# Nanobody design against a Kitasatospora VOC family protein

The target is a VOC family protein from an unclassified Kitasatospora.

Target sequence: MAILKTYARLWVDSLDEALPLLRTLTGAEPDLRLGFEAVELAAVGDFLVIAGTAGERARYAHATATVVVSDLDELRATLLAAGAVITTPETPAPTGRFLYARHADGAEIEYVEWTAELVRRIVRPAP

Starting nanobody, numbered sequentially along the chain: QVQLQESGGGLVQAGDSLRLSCTTSGSLASIEMIGWFRQAPGEEREFGASIWSDGSTYYADSVKGRFTISRDNAKNTVYLQMNSLKAEDTAVYYCAAWKLVSETIVDFKEYWGQGTQVTVSS

Predicted structure:
């Protein structure tokens, strides 16, 4: 099991308004956009920018990071053995499968296993 | 633009079966993932079942073993076969689709149907 990518999460009112600064700061264009259950997100550099109403964002605002892992089942077993609690059960999305877990210390993280194609396109892009 | 239309809802008795349909306005073969979600009055919408373009499926624990999702690309339709229905299955059922809309970045757009009511009486 490996961590493939870690994102800092940013909650904003509008992706279009937030993205120009992040493009400047990272020197990168967004490489992933996804609408999911009334929120929209974009990945740019190491930021995951999430737009939605305050109510929509509140479901997930407690999580500080999104961590892409190579094996979600092995990750879940490790978390449970360390005393973490699964706060959102494994859920599918077009990018793969995700869960939310609260660590024993109180930190809450979204963990996601991407499809092999998405890993290839974003983590290991072709030259 | 993808439009989704659910059908097949209705009033049934506990223990009955019902099949929902979700018809897409465009080619179903071009849609990466379709799922069924449901929302009971006063509750948040919850995931039920999903099917990907490669035919793989995933089910929420609450419906696993009772519901089956399938697709017919020739008819541009995804089905949800619901068996052994219970009163707690009463909800508005929505289909949702995710389509990759760009080749330069990974950009999944989501599309939602308007929902179909399923009511299971005891």
């Amino acid at each position: 099991m490996a961590i493939l990518k870690t994102y800092a999460r940013l909650w904003v009112d509008s992706l279009d308004e937030a993205l120009p600064l992040l493009r400047t700061l990272t020197g990168a264009e967004p490489d992933l956009r996804l609408g999911f259950e009334a929120v929209e997100l974009a990945a740019v550099g190491d930021f995951l920018v999430i737009a939605g109403t305050a109510g929509e964002r509140a479901r997930y605002a407690h999580a500080t990071a999104t961590v892409v892992v190579s094996d979600l089942d092995e990750l879940r077993a490790t978390l449970l053995a360390a005393g973490a609690v699964i706060t959102t059960p494994e859920t599918p999305a077009p990018t793969g499968r995700f869960l939310y877990a609260r660590h024993a210390d109180g930190a809450e993280i979204e963990y996601v296993e991407w499809t092999a194609e998405l890993v290839r396109r974003i983590v290991r892009p072709a030259p | 633009q993808v439009q989704l239309q659910e059908s097949g809802g209705g009033l049934v008795q506990a223990g009955d079966s019902l099949r929902l349909s979700c018809t897409t306005s465009g080619s179903l073969a071009s849609i990466e993932m379709i799922g069924w979600f449901r929302q009971a009055p006063g509750e948040e919408r919850e995931f039920g079942a999903s099917i990907w373009s490669d035919g793989s499926t995933y089910y929420a624990d609450s419906v696993k073993g009772r519901f089956t999702i399938s697709r017919d690309n020739a008819k541009n339709t995804v089905y949800l076969q619901m068996n052994s229905l219970k009163a707690e299955d009463t909800a508005v059922y929505y289909c949702a689709a995710w389509k990759l809309v760009s080749e330069t970045i990974v950009d999944f757009k989501e599309y939602w149907g308007q929902g179909t009511q399923v009511t299971v009486s005891s």

All structures and binding effects here are computed estimates, and none has been tested in an experiment.

## CDR3 along the target strand

Step 1, I105Q+F108M in CDR3, gives a large predicted loss. The binder's Ile105 rests against target Asp31 and Arg33, whereas glutamine only grazes Pro30. Binder Phe108 lies against target Leu34, Pro94 and Thr95 and forms backbone hydrogen bonds with Arg33 and Gly35. Methionine keeps just the Arg33 bond, so the ring may help anchor the loop, though either swap could be responsible.

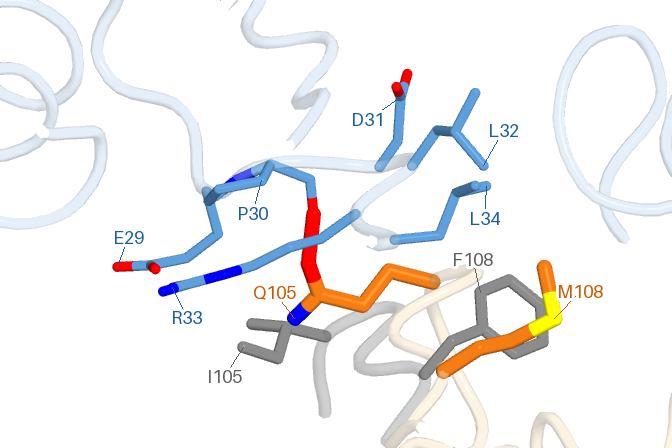
I105Q+F108M near target Pro30 to Leu34, with the old binder overlaid on the new pose, old side chains gray, new ones orange and target residues blue. These views use one predicted model apiece and draw its polar contacts as dashes; the text goes by what most predictions agree on, which may be fewer bonds.

Step 2, V106L+E110N in CDR3, is predicted to strengthen binding. Like valine, binder Leu106 touches target Leu32, Leu118 and Arg121, and its extra carbon may fill this largely nonpolar site better. Binder Asn110 stays against target Gly35 and Phe36 and keeps the hydrogen bond to the Glu37 backbone, losing the one to Ala38. The contacts do not show which swap helps. Both enter the running best.

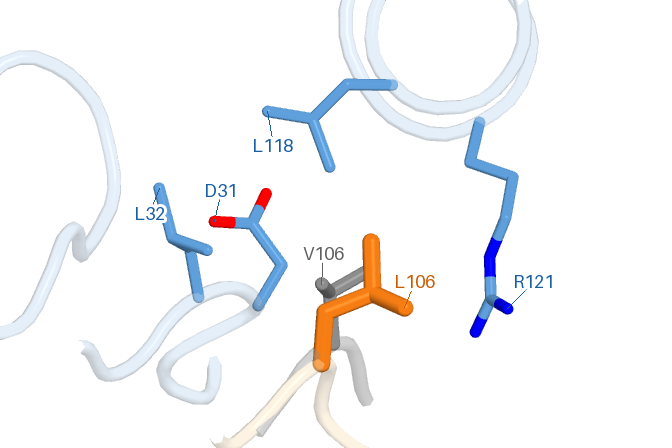
V106L among target Asp31, Leu32, Leu118 and Arg121.

With F108L+N110L in step 3, the modelled interface deteriorates sharply. Binder Leu108 holds the backbone bonds and still touches target Leu34, but no longer reaches Leu32, Pro94 or Thr95. At binder position 110, leucine lacks a polar side chain and the bond to target Glu37 disappears. Either change could loosen CDR3.

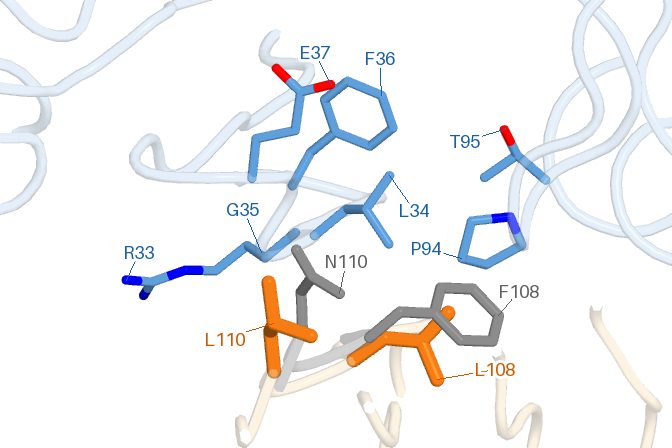
F108L+N110L beside target Arg33 to Glu37, Pro94 and Thr95.

Step 4, F108W+K109L in CDR3, leaves predicted binding about the same. Binder Trp108 preserves the backbone bonds and the contacts with target Leu34, Pro94 and Thr95, suggesting that a larger ring fits. Replacing binder Lys109 removes a salt bridge to target Glu40, apparently at little cost. Neither swap is kept.

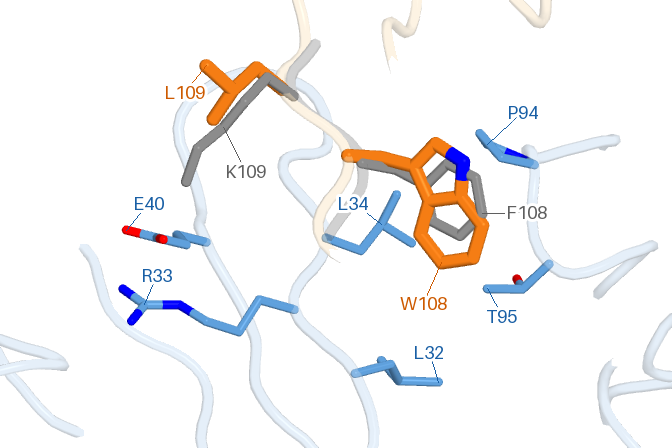
F108W+K109L with target Leu32 to Leu34, Glu40, Pro94 and Thr95.

## Around target Phe36 and Pro94

Step 5 pairs M33V in CDR1 with W98E in CDR3, for a large predicted loss. In the running best, binder Met33 covers target Pro92, Ala93 and Pro94, while binder Trp98 touches Phe36 and Pro94 and hydrogen-bonds to the Gly35 backbone. The variant cannot be placed reliably, so its contacts are unknown. A shorter side chain and an acid plausibly suit this nonpolar surface poorly.

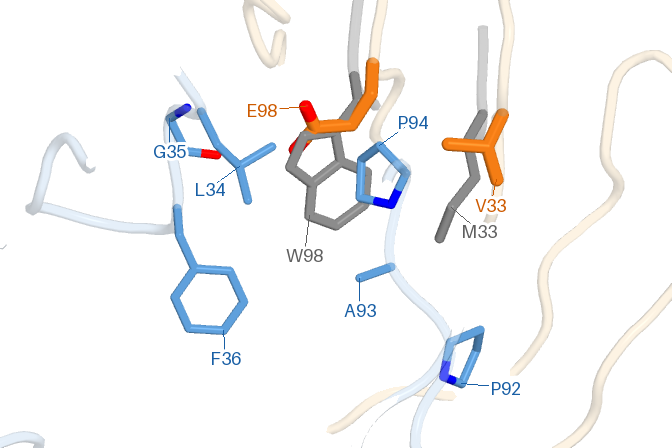
M33V+W98E near target Leu34 to Phe36 and Pro92 to Pro94.

W98D+I105Q, step 6, is predicted to weaken binding greatly. Again no dependable pose emerges. Aspartate can supply neither the broad ring nor the hydrogen-bond donor of binder Trp98. The swap at 105 also replaces an isoleucine lying along target Asp31 to Arg33, so the cause is not isolated.

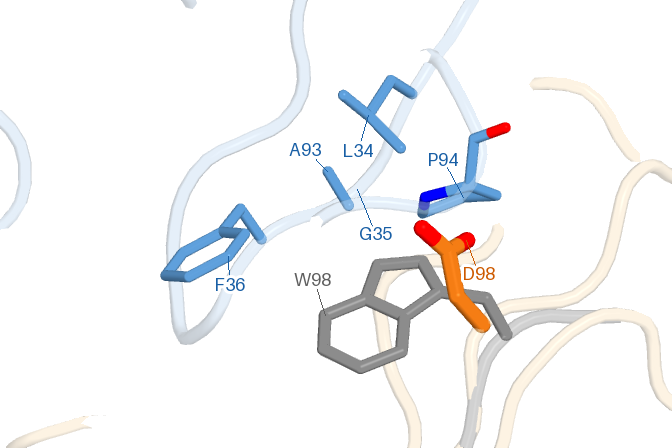
W98D near target Gly35, Phe36 and Pro94, with the variant overlaid on the earlier design's pose.

## The target helix and the Glu90 loop

Step 7, I105L+L106K, makes no appreciable difference to predicted binding, and the running best stands. Binder Leu105 adds contact with target Pro30 and a backbone bond to Leu32. Binder Lys106 gives up target Leu118 and the Asp31 backbone bond. It gains a salt bridge to Glu117 but sits near the positive Arg121, so attraction and repulsion may offset each other.

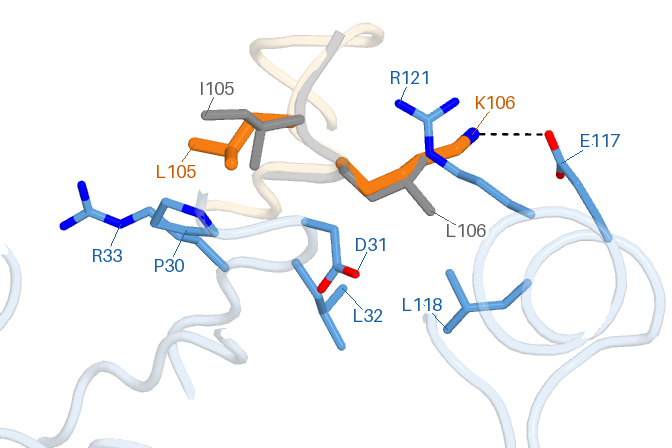
I105L+L106K with target Pro30 to Arg33, Glu117, Leu118 and Arg121.

Predicted binding also holds level in step 8, Y58R+L106N, which is not carried forward. In CDR2, binder Arg58 turns tyrosine's hydrogen bond with target Glu90 into a salt bridge, but leaves Pro92 and lies near the like-charged Arg97. Binder Asn106 still touches target Leu32 and Leu118 and hydrogen-bonds to Arg121, suggesting that this site accepts polar groups.

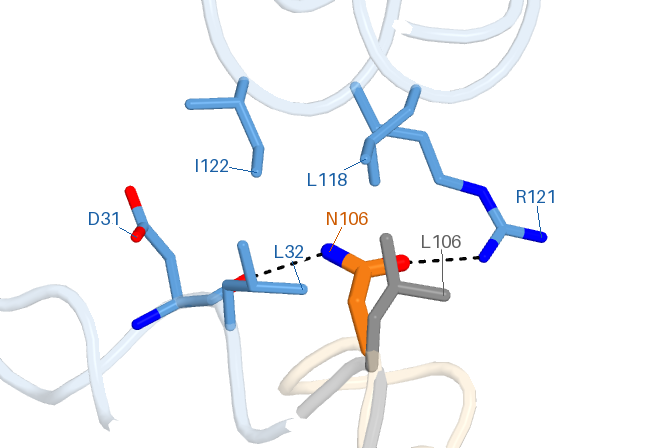
L106N among target Asp31, Leu32, Leu118, Arg121 and Ile122.

Step 9, W98Y+L106Q, brings a large predicted loss. There is no trustworthy pose to inspect. Since binder position 106 has tolerated lysine and asparagine, suspicion falls on binder Tyr98. Although aromatic, it may not reproduce tryptophan's fit against target Phe36 and Pro94 or its bond to Gly35.

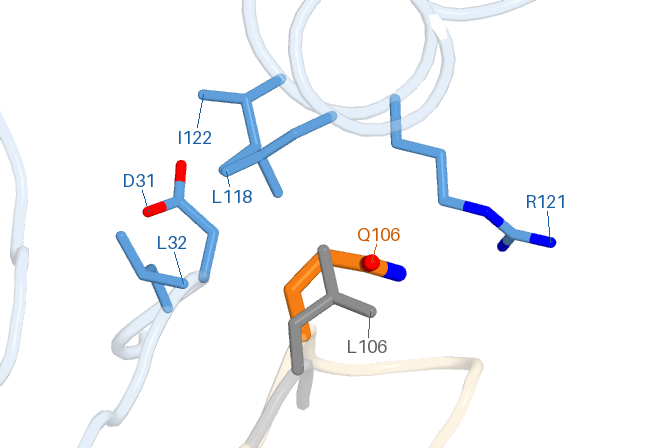
L106Q near target Asp31, Leu32, Leu118, Arg121 and Ile122.

## Target Pro92 to Pro94 and the strand beside them

In step 10, M33L+I105K, the modelled interface improves. Binder Leu33 covers the same target Pro92 to Pro94 stretch as methionine, with a less flexible side chain. Binder Lys105 only brushes target Asp31 to Arg33, where isoleucine sat closely. Nearby, binder Leu106 reaches target Ile122, and binder Glu103 forms a salt bridge with Arg121, though close to the negative Glu117. A better-seated CDR3 may contribute, but neither swap can be credited alone. The pair joins the running best.

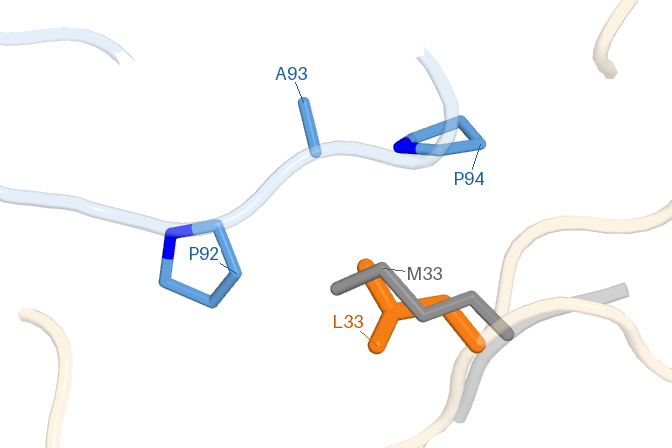
M33L against target Pro92, Ala93 and Pro94.

Step 11, L33Y+F108Y, is predicted to weaken binding severely. Both tyrosines keep the old contacts. Binder Tyr33 even adds a hydrogen bond to the target Pro92 backbone, and binder Tyr108 touches Thr95. In the framework, however, binder Phe37 leaves target Phe36 and Thr91, and binder Glu44 leaves Arg59. The added bulk may shift the nanobody, but the local contacts do not explain the loss.

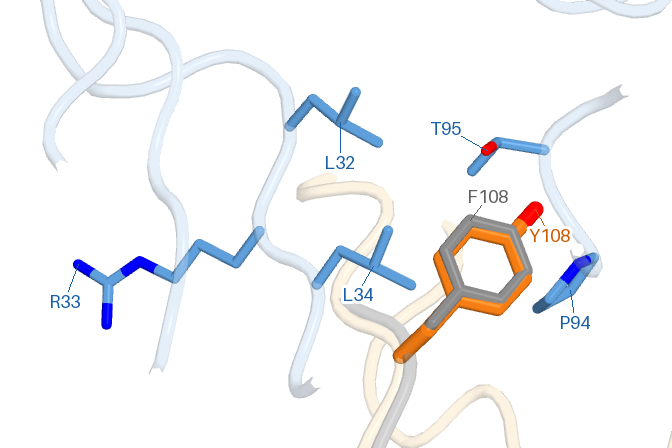
F108Y beside target Leu32 to Leu34, Pro94 and Thr95.

A large predicted loss follows L33I+L106S in step 12. Binder Ile33, branched close to the backbone like valine, no longer touches target Pro92. Binder Ser106 hydrogen-bonds to target Arg121 but loses Leu118 and Ile122. As the polar asparagine was tolerated here, any harm from serine probably reflects its small size.

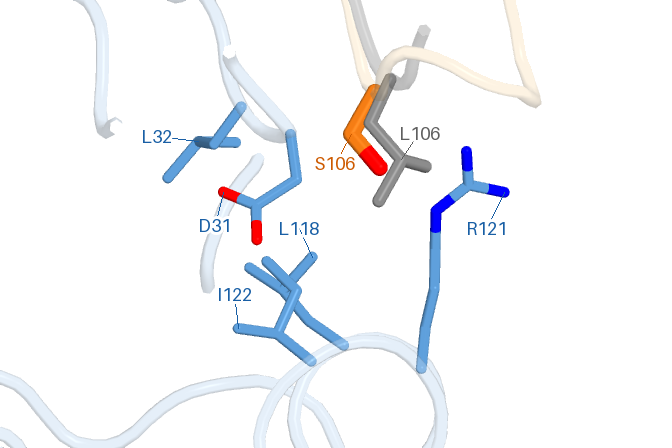
L106S among target Asp31, Leu32, Leu118, Arg121 and Ile122.

## The turn at target Glu37

Step 13, Y58T+N110E, is neutral for predicted binding and is not adopted. Binder Thr58 has no lasting contact with the target, giving up Glu90 and Pro92. Binder Glu110, the starting residue, hydrogen-bonds to the backbone of target Phe36, Glu37 and Ala38. Either those bonds compensate or the tyrosine contributes little.

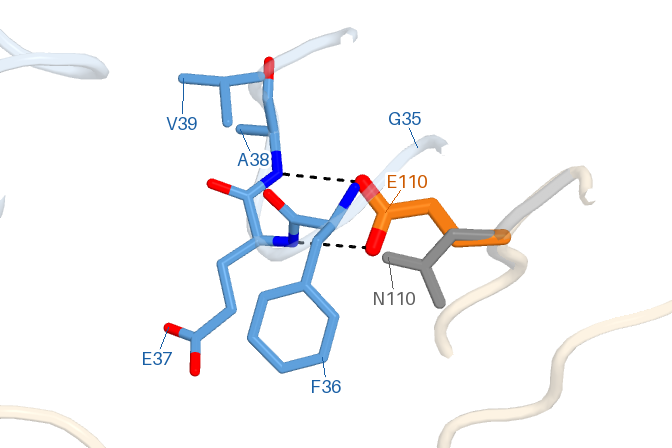
N110E beside target Gly35 to Val39.

Under F108Q+N110H, step 14, the modelled interface deteriorates drastically. The variant's placement is too uncertain to read contacts from. Glutamine puts a polar amide where binder Phe108 meets target Leu32, Leu34 and Pro94, a likely mismatch, though the histidine may add to the damage.

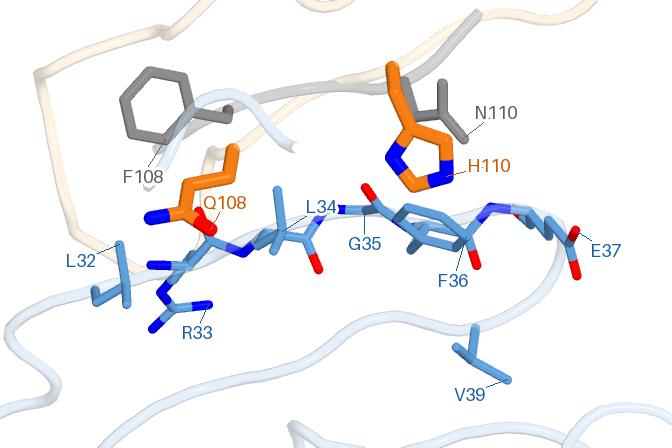
F108Q+N110H near target Leu32 to Glu37, with the variant overlaid on the earlier design's pose.

Step 15, L33M+N110H, gives a predicted loss, plain but less severe. Binder Met33 retains leucine's contacts, and binder His110 keeps the bond to the target Glu37 backbone while also resting against that residue. Binder Trp52 in CDR2 slides from target Ala93 and Pro94 to Pro92, and binder Phe37 loses Thr91. The result fits a preference for leucine at 33, a poorer fit for histidine at 110, or both.

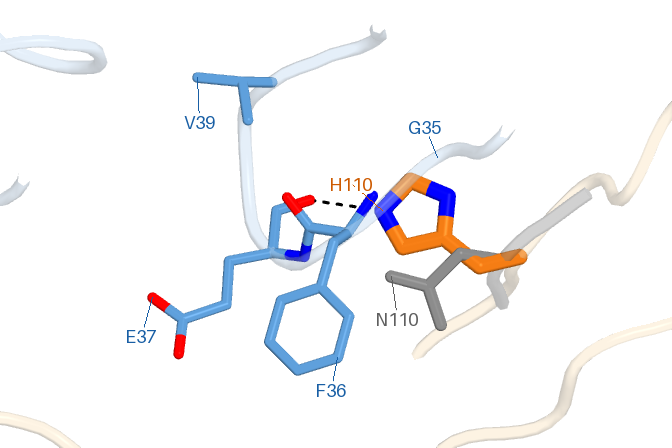
N110H beside target Gly35, Phe36, Glu37 and Val39.

## CDR2 and CDR3 across the interface

Step 16, Y58P+L106E, leaves predicted binding essentially unchanged, so the running best stays. Binder Pro58 touches target Pro92 but loses Glu90. Binder Glu106 keeps target Leu32 and Leu118 and forms a salt bridge with Arg121, while binder Glu103 loses its own. With target Glu117 also close by, the new charge seems to bring little net benefit.

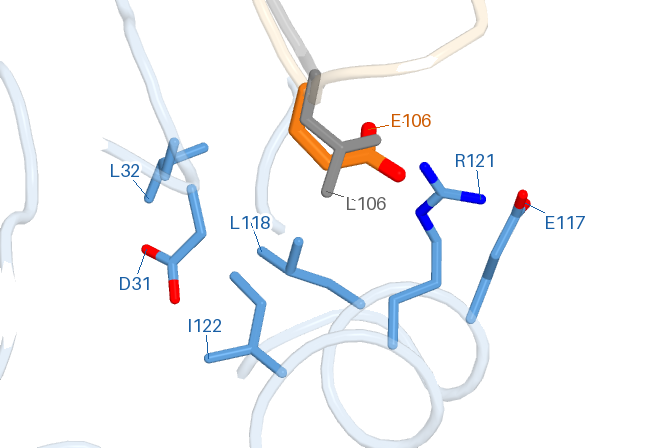
L106E with target Leu32, Glu117, Leu118, Arg121 and Ile122.

Step 17, S50N in CDR2 plus D107A in CDR3, yields neither a predicted gain nor a loss. Binder Asn50 meets target Pro92 more fully than serine, while binder Ala107 nearly loses aspartate's contact with target Arg33. These contacts may be minor or may cancel. Both swaps are dropped.

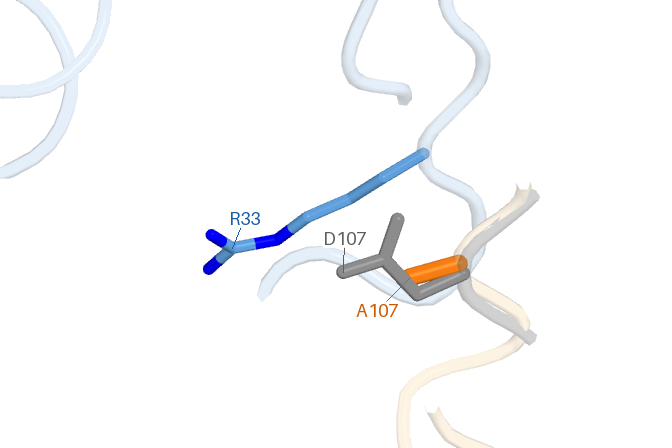
D107A next to target Arg33.

Step 18, S50R+N110K, is predicted to weaken binding substantially. No reliable complex is obtained. Arginine may be too large for the space between binder position 50 and target Pro92. Lysine at binder position 110 cannot accept hydrogen bonds from the target backbone, as asparagine and glutamate can.

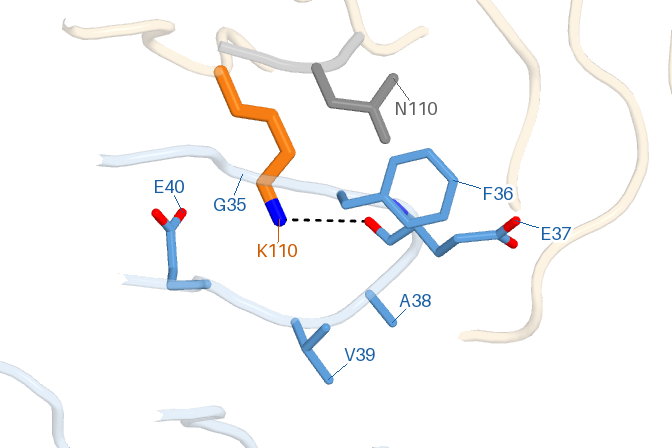
N110K near target Gly35 to Glu40.

## The resulting interface

The best design overall comes from step 10 and carries M33L+I105K+V106L+E110N. It is predicted to bind more strongly than the starting nanobody, and its interface is modelled with confidence.

Final sequence: QVQLQESGGGLVQAGDSLRLSCTTSGSLASIELIGWFRQAPGEEREFGASIWSDGSTYYADSVKGRFTISRDNAKNTVYLQMNSLKAEDTAVYYCAAWKLVSETKLDFKNYWGQGTQVTVSS

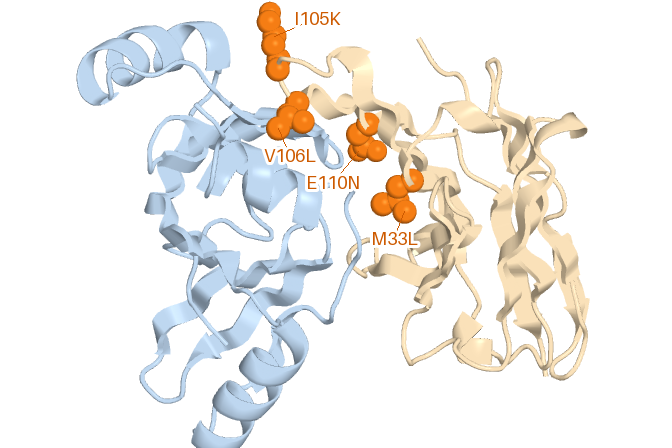
The whole final complex, with the target pale blue, the binder pale orange and side chains that differ from the start as orange spheres.

## What the predictions favor

Every swap was tested in a pair, so these preferences are inferences. The predictions favor a CDR3 that pairs its backbone with target Arg33 and Gly35, supported by large nonpolar rings. Binder position 98 favors tryptophan against target Phe36 and Pro94. Position 108 favors phenylalanine or tryptophan against target Leu34 and Pro94. Binder position 33 does best with leucine over target Pro92 to Pro94.

Binder position 106 favors leucine between target Leu32 and the helix, but accepts polar or charged side chains that keep much of that contact. Position 110 favors asparagine or glutamate, able to bond to the target backbone around Glu37. Binder positions 58, 107 and 109 appear permissive, and 105 accepts isoleucine, leucine or lysine.

The swaps to avoid are those seen only in large predicted losses: replacing Trp98, putting tyrosine or a nonaromatic residue at 108, or putting valine, isoleucine or tyrosine at 33. Arginine at 50, glutamine at 105, serine at 106 and leucine or lysine at 110 are also suspect, as is histidine at 110 on milder evidence. Overall, the predictions favor preserving the nonpolar fit and backbone pairing over adding salt bridges at the swapped positions.